# A minibinder against an Imm33 domain protein

The target was an immunity protein Imm33 domain-containing protein from Ferrimonadaceae, or possibly one domain of it. Its site combined strands bearing aromatic side chains, a short helical stretch and loops rich in glutamate.

Target sequence: MTDSQVTQGHRAEWLIVSQQVLDGALPGFVYRERPMGVGDSGWRVFSGEESGEYLAVPAHTQLLGCSELLARLPELAPQLVGPVGRVWERLDGRWTRVSDQGESE

Starting binder: MTEEEIRALARAADPELLRTLRSMSDEAVLDHFMRQARYMAAYKRRRGQGSPATDRSYREGGLSYYRFVPGAKRLA

Predicted starting complex, target first:
């Protein structure tokens, strides 16, 4: 592991994570969408239990550095890999890659 | 919900995320929330928990957040 390369990539990059995950819920739905601006990795991290009403509340999603999330949840590192349109789901304790239908033309 | 209640919810919101969204074009912010709604709805459908009602719930939730941002420029 090269500290400078990892640090530069994570230091500048952020993602969006739900407050449920920050409060201790296991992440269960992760996808990468087109970045919104400088430093946005495009990654979005949810438990999978968030309702539409929950997501309507601005306080229920947070911007977080990718390195900070991985420091809290190092086991999530393989799920922060892939191109825009990548979708991961956790089922029965295992992550699977699913169709990235939301980002296709 | 009154403007005062909306502002109270905003005080709990992530200021860096709000600043990012406020720096974007209106079209880009809307596109972000509509993509989020589609991803969540598709997830629910793959889990056997999808329906037109849940699709609407995610869309309306995304629209609700979008209308909150940016506050002053999107009033009325």
């Amino acid at each position: 592991m090269t500290d400078s390369q990892v640090t530069q990539g994570h230091r500048a990059e952020w993602l969006i994570v739900s407050q449920q995950v920050l409060d201790g819920a296991l992440p269960g739905f992760v996808y990468r969408e087109r970045p919104m601006g400088v430093g946005d990795s495009g990654w979005r991290v949810f438990s999978g239990e968030e309702s539409g009403e929950y997501l309507a509340v601005p306080a229920h999603t947070q911007l977080l550095g990718c390195s900070e999330l991985l420091a809290r949840l190092p086991e999530l590192a393989p799920q922060l890999v892939g191109p825009v349109g990548r979708v991961w789901e956790r089922l029965d304790g295992r992550w699977t890659r699913v169709s990235d239908q939301g980002e296709s033309e | 919900m009154t403007e005062e209640e909306i502002r109270a919810l905003a005080r709990a919101a992530d200021p860096e995320l709000l600043r990012t969204l406020r720096s974007m074009s209106d079209e880009a912010v809307l596109d972000h929330f509509m993509r989020q709604a589609r991803y969540m709805a598709a997830y629910k459908r793959r889990r056997g928990q999808g329906s037109p009602a849940t699709d609407r719930s995610y869309r309306e939730g995304g629209l609700s957040y979008y209308r909150f941002v940016p506050g002053a420029k999107r009033l009325a």

The binder's helix 3 lay across target F29, Y31 and F46. Helix 4 followed the target from E50 to P58, and helix 2 met its W14, M36 and L63. All structures and binding effects described here were computed, not measured. Each round made substitutions in the template, the best design up to that point.

## Helix 3 and its flanks

Round 1 combined Y39T and Y65I, and computed binding fell sharply. Threonine still touched target F29 and Y31 but lost the tyrosine's hydrogen bond to target E103, while isoleucine let go of target P58. The binder shifted, and its H32 and K44 lost hydrogen bonds too. Either missing ring may have helped seat it.

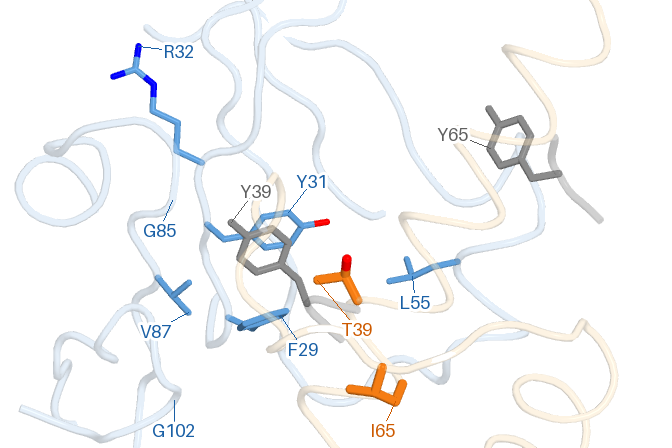
Y39T and Y65I with target F29, Y31 and L55; old side chains are gray, new ones orange and target residues blue. Each close-up shows one of several predicted models, with close polar atoms joined by dashes; the text counts only contacts that most of the models share.

H32R and S64T, in round 2, were predicted to impair binding severely. Binder H32 had hydrogen-bonded to target E33 and rested on target M36, whereas binder S64 only grazed target A56. Arginine might seem a natural partner for glutamate, but the variant could not be placed reliably, leaving the cause open.

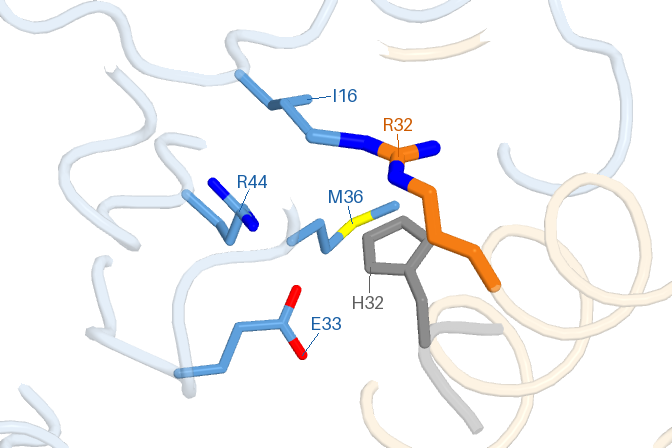
H32R beside target I16, E33, M36 and R44.

Round 3 brought R47F and Y65F, with a large drop in computed binding. The original side chains had leaned on target L91 and P58, respectively. No trustworthy complex emerged, though a rigid ring may have fitted poorly where a flexible arginine had been.

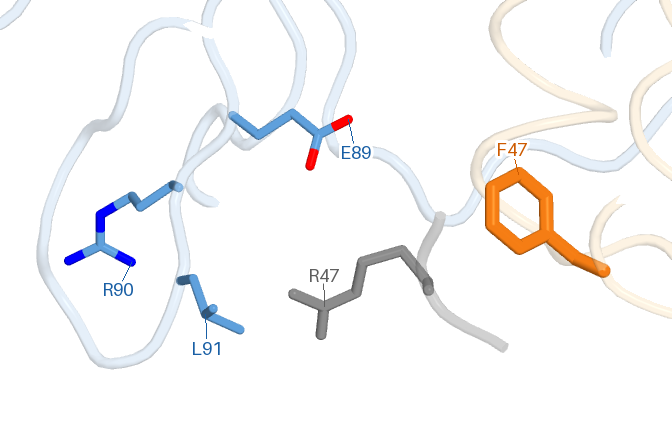
R47F, overlaid on the template's pose, with target E89, R90 and L91.

In round 4, H32F, S57A and Y65F left predicted binding about the same. Binder F32 traded the hydrogen bond to target E33 for contact with target I16, and alanine, like serine, only brushed the surface. Binder F65 still covered target P58, suggesting that the hydroxyl was dispensable and that R47F had caused the previous loss. The starting design remained the template.

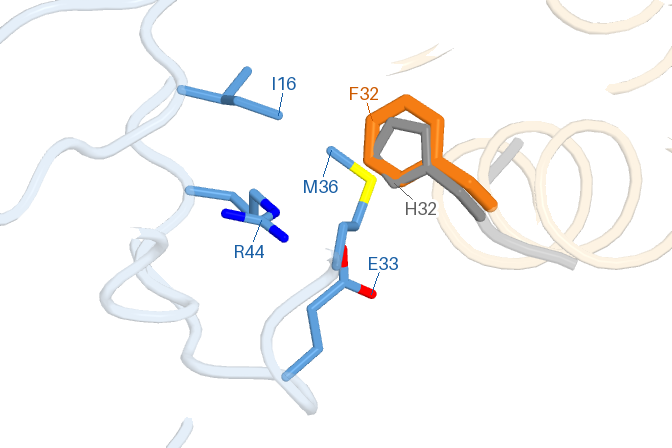
H32F among target I16, E33, M36 and R44.

## The acidic rim and the helical stretch

With A12I and R46N in round 5, computed binding went down steeply. Binder A12, in helix 1, had scarcely reached target A59, but R46 had formed a salt bridge with target E89 and lain against target V98. Short, neutral asparagine probably could do neither, although there was no dependable structure to check.

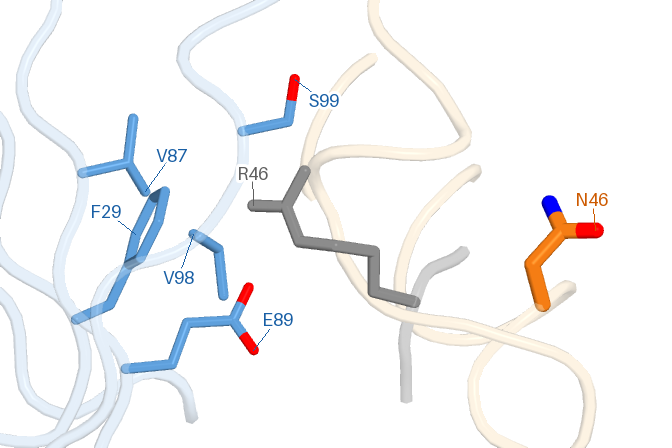
R46N, overlaid on the template's pose, with target V87, E89 and V98.

Round 6 introduced Y58N and Y65L, which were predicted to impair binding greatly. Binder Y58 had spread over target S51, G52 and L55 and hydrogen-bonded to the backbone of target E50; Y65 had covered target P58. Neither replacement held a steady contact and the binder moved, consistent with these rings anchoring helix 4.

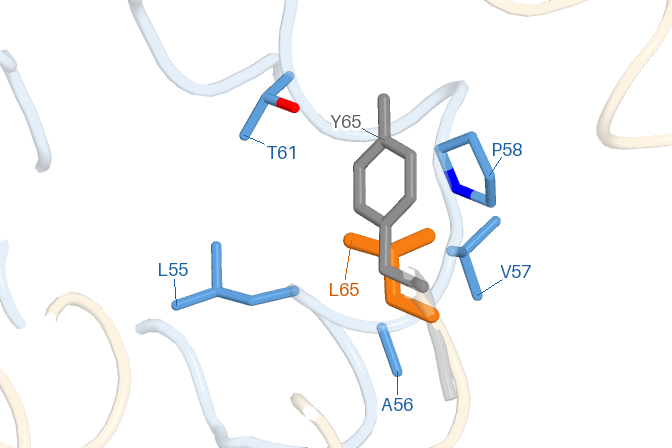
Y65L near target L55, A56 and P58.

The charge reversals K44E and R46E, in round 7, sent computed binding far down. Binder K44 had donated a hydrogen bond to the backbone of target G48, and R46 had paired with target E89. Glutamate can fill neither role, and repulsion from this acidic surface may explain why no convincing complex formed.

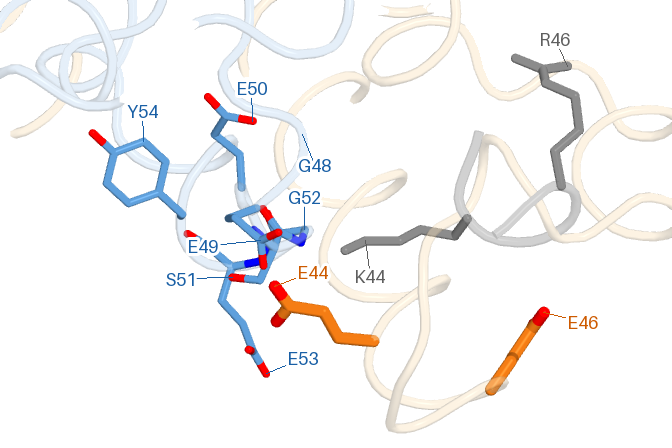
K44E and R46E, overlaid on the template's pose, with target G48, E49 and E50.

## The aromatic centre and its neighbours

Round 8 made L21I, Y43F and R47L, and predicted binding was much poorer. In the template, L21 touched target M36, Y43 spanned target F29, G48 and E89, and R47 met target L91. The variant's placement was uncertain, so the reshaped side chain at 21 could not be separated from the lost hydroxyl or charge.

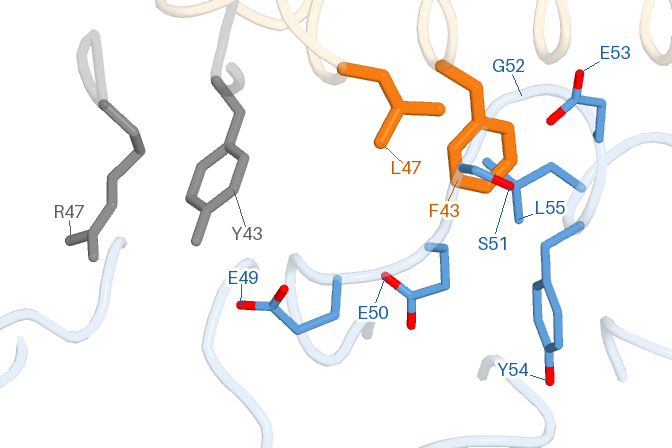
Y43F and R47L, overlaid on the template's pose, with target E49 through L55.

Y39F, K44R and R46K followed in round 9 and were predicted to impair binding heavily. Though conservative, each altered a group that made a polar contact, respectively with target E103, the G48 backbone and E89. Reach and geometry may have mattered beyond charge, but the modelled complex was too uncertain to show it.

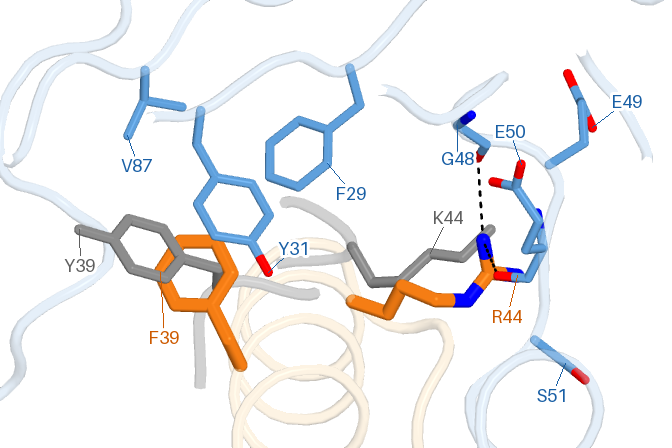
Y39F and K44R with target F29, Y31, G48 and E49.

In round 10, L17K, T20I and R46T lowered computed binding markedly. On helix 2, lysine added hydrogen bonds to target T61 and the P58 backbone, and isoleucine reached target M36 as well as W14. Binder T46, however, lost the E89 salt bridge, and the binder shifted, shedding helix 4 contacts with target L55 and P58. Losing R46 was again a plausible cause.

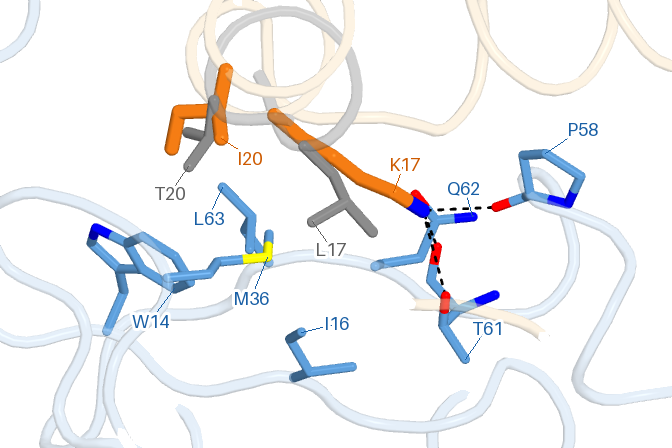
L17K and T20I with target W14, M36, P58, T61 and L63.

Round 11 paired M40N with Y58W, at a heavy cost to predicted binding. Binder M40 had nestled among target F29, F46 and L55, a hydrophobic patch ill suited to a small amide. Tryptophan may also have been unable to reproduce the tyrosine's bond to the target's E50 backbone. No reliable arrangement was found to distinguish these explanations.

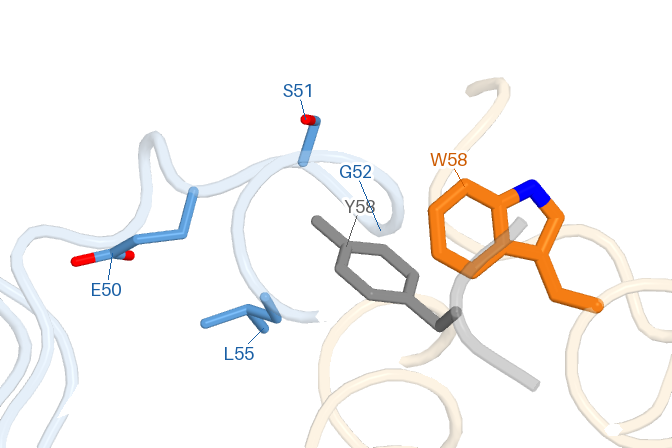
Y58W, overlaid on the template's pose, with target E50, S51, G52 and L55.

## Around target L55 and along helix 3

After R38Q, G61V and Y65I in round 12, computed binding went down, though less drastically. Binder position 38 made no lasting contact either way. Valine filled in against target G52, L55 and A56, but isoleucine only skimmed target P58, so the new packing may not have repaid the lost ring. The template was still the starting design.

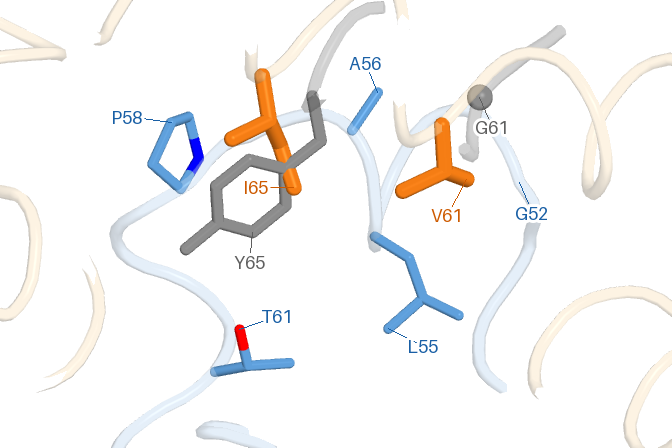
G61V and Y65I against target G52, L55, A56 and P58.

Round 13 brought Q36R and D55E, which were predicted to improve binding. Binder R36 lay on target F46 as glutamine had, and position 55 remained without a steady contact. Elsewhere, binder R35 gained a salt bridge to target E33, and R47 a hydrogen bond to the target's R90 backbone. Both had also appeared in round 4 without benefit, so the contacts did not fully explain the gain; extra positive charge may have suited the acidic target. This variant became the template.

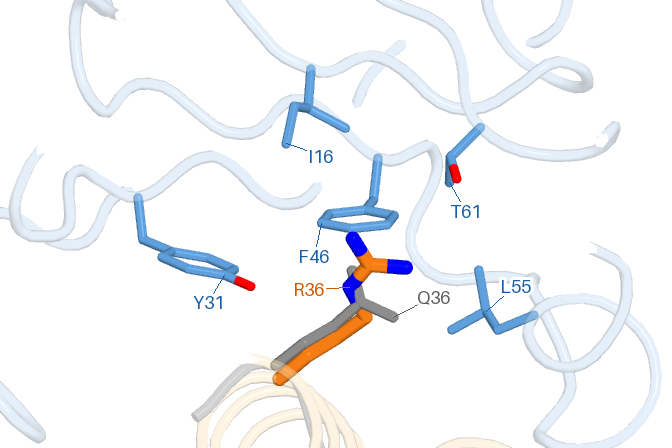
Q36R with target Y31, F46 and L55.

R47I and F68L, in round 14, cut computed binding sharply against the new template. Isoleucine gave up the bond to the target's R90 backbone and hardly reached its L91. Leucine kept contact with target P58, making position 47 the likelier culprit, although neither substitution was tested alone.

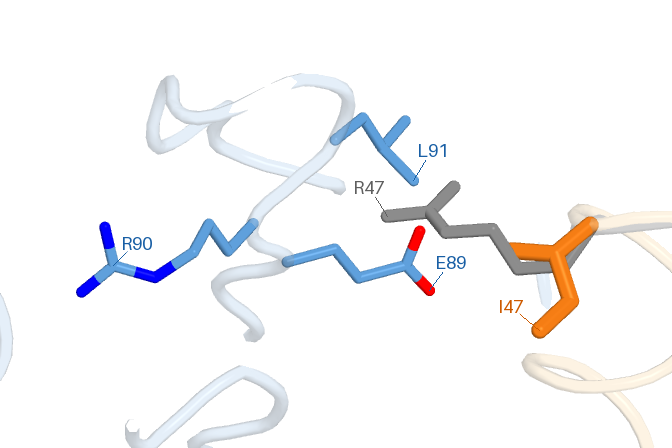
R47I beside target E89, R90 and L91.

Round 15 combined I6V, H32F and P70L, and computed binding went up. Binder F32 lost histidine's hydrogen bond but packed against target I16, E33 and M36, while binder R36 gained packing and a backbone hydrogen bond at target L55. Positions 6 and 70 had no steady target contact before or after. Better packing was a reasonable explanation, but H32F had also been part of neutral round 4 and could not take sole credit. All three substitutions entered the template.

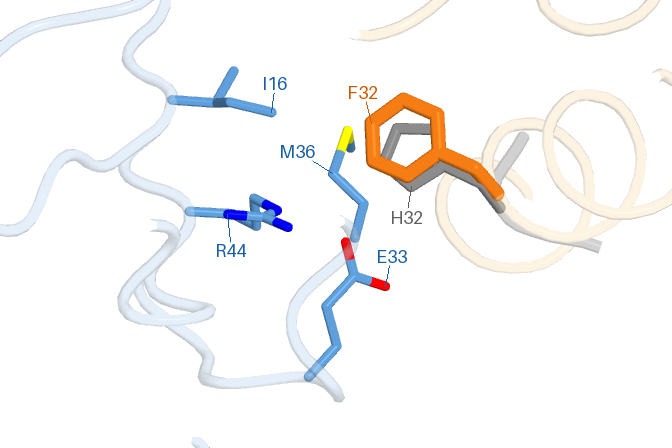
H32F with target I16, E33, M36 and R44.

In round 16, R36Y and Y65M were predicted to impair binding strongly. Tyrosine kept the backbone bond to target L55 but lost contact with target F46, along with arginine's charge. Methionine touched target A56 and P58, though perhaps less snugly than a flat ring. Neither was kept.

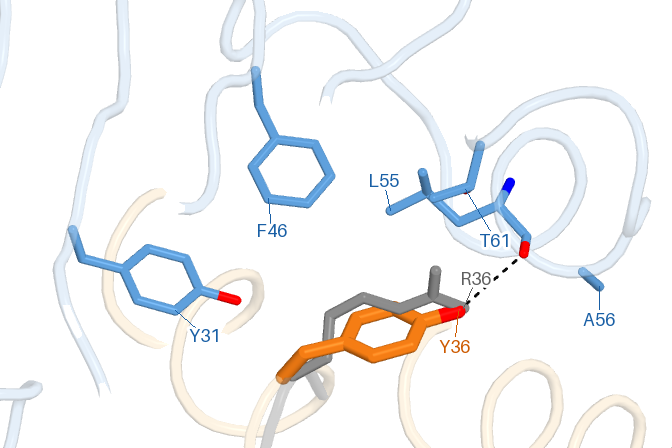
R36Y among target Y31, F46, L55 and A56.

## The whole interface

The best design came from round 15 and carried I6V, H32F, Q36R, D55E and P70L. Its predicted binding was far better than the start's, and its interface was modelled with confidence.

Final binder: MTEEEVRALARAADPELLRTLRSMSDEAVLDFFMRRARYMAAYKRRRGQGSPATERSYREGGLSYYRFVLGAKRLA

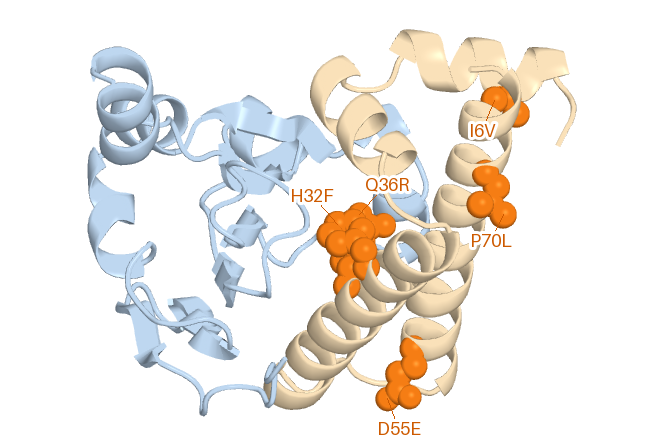
The final complex, with the target pale blue, the binder pale orange and side chains that differ from the start as orange spheres.

Because substitutions came in groups, preferences at single positions remained inferences. The predictions favored a helix 3 with a hydrophobic centre: Y39, M40 and Y43 around target F29, with F32 accommodated by target I16 and M36. Around it they favored long, positive side chains: R36 across target F46 and L55, R46 paired with target E89, and K44 and R47 bonded to the target backbone. On helix 4, they favored tyrosine at 58 and an aromatic ring at 65 against target P58.

They disfavored variants that replaced R46, made position 47 hydrophobic, faced the acidic rim with glutamates, or put small polar residues at 39, 40 or 58. The computed gains came with those anchors left intact.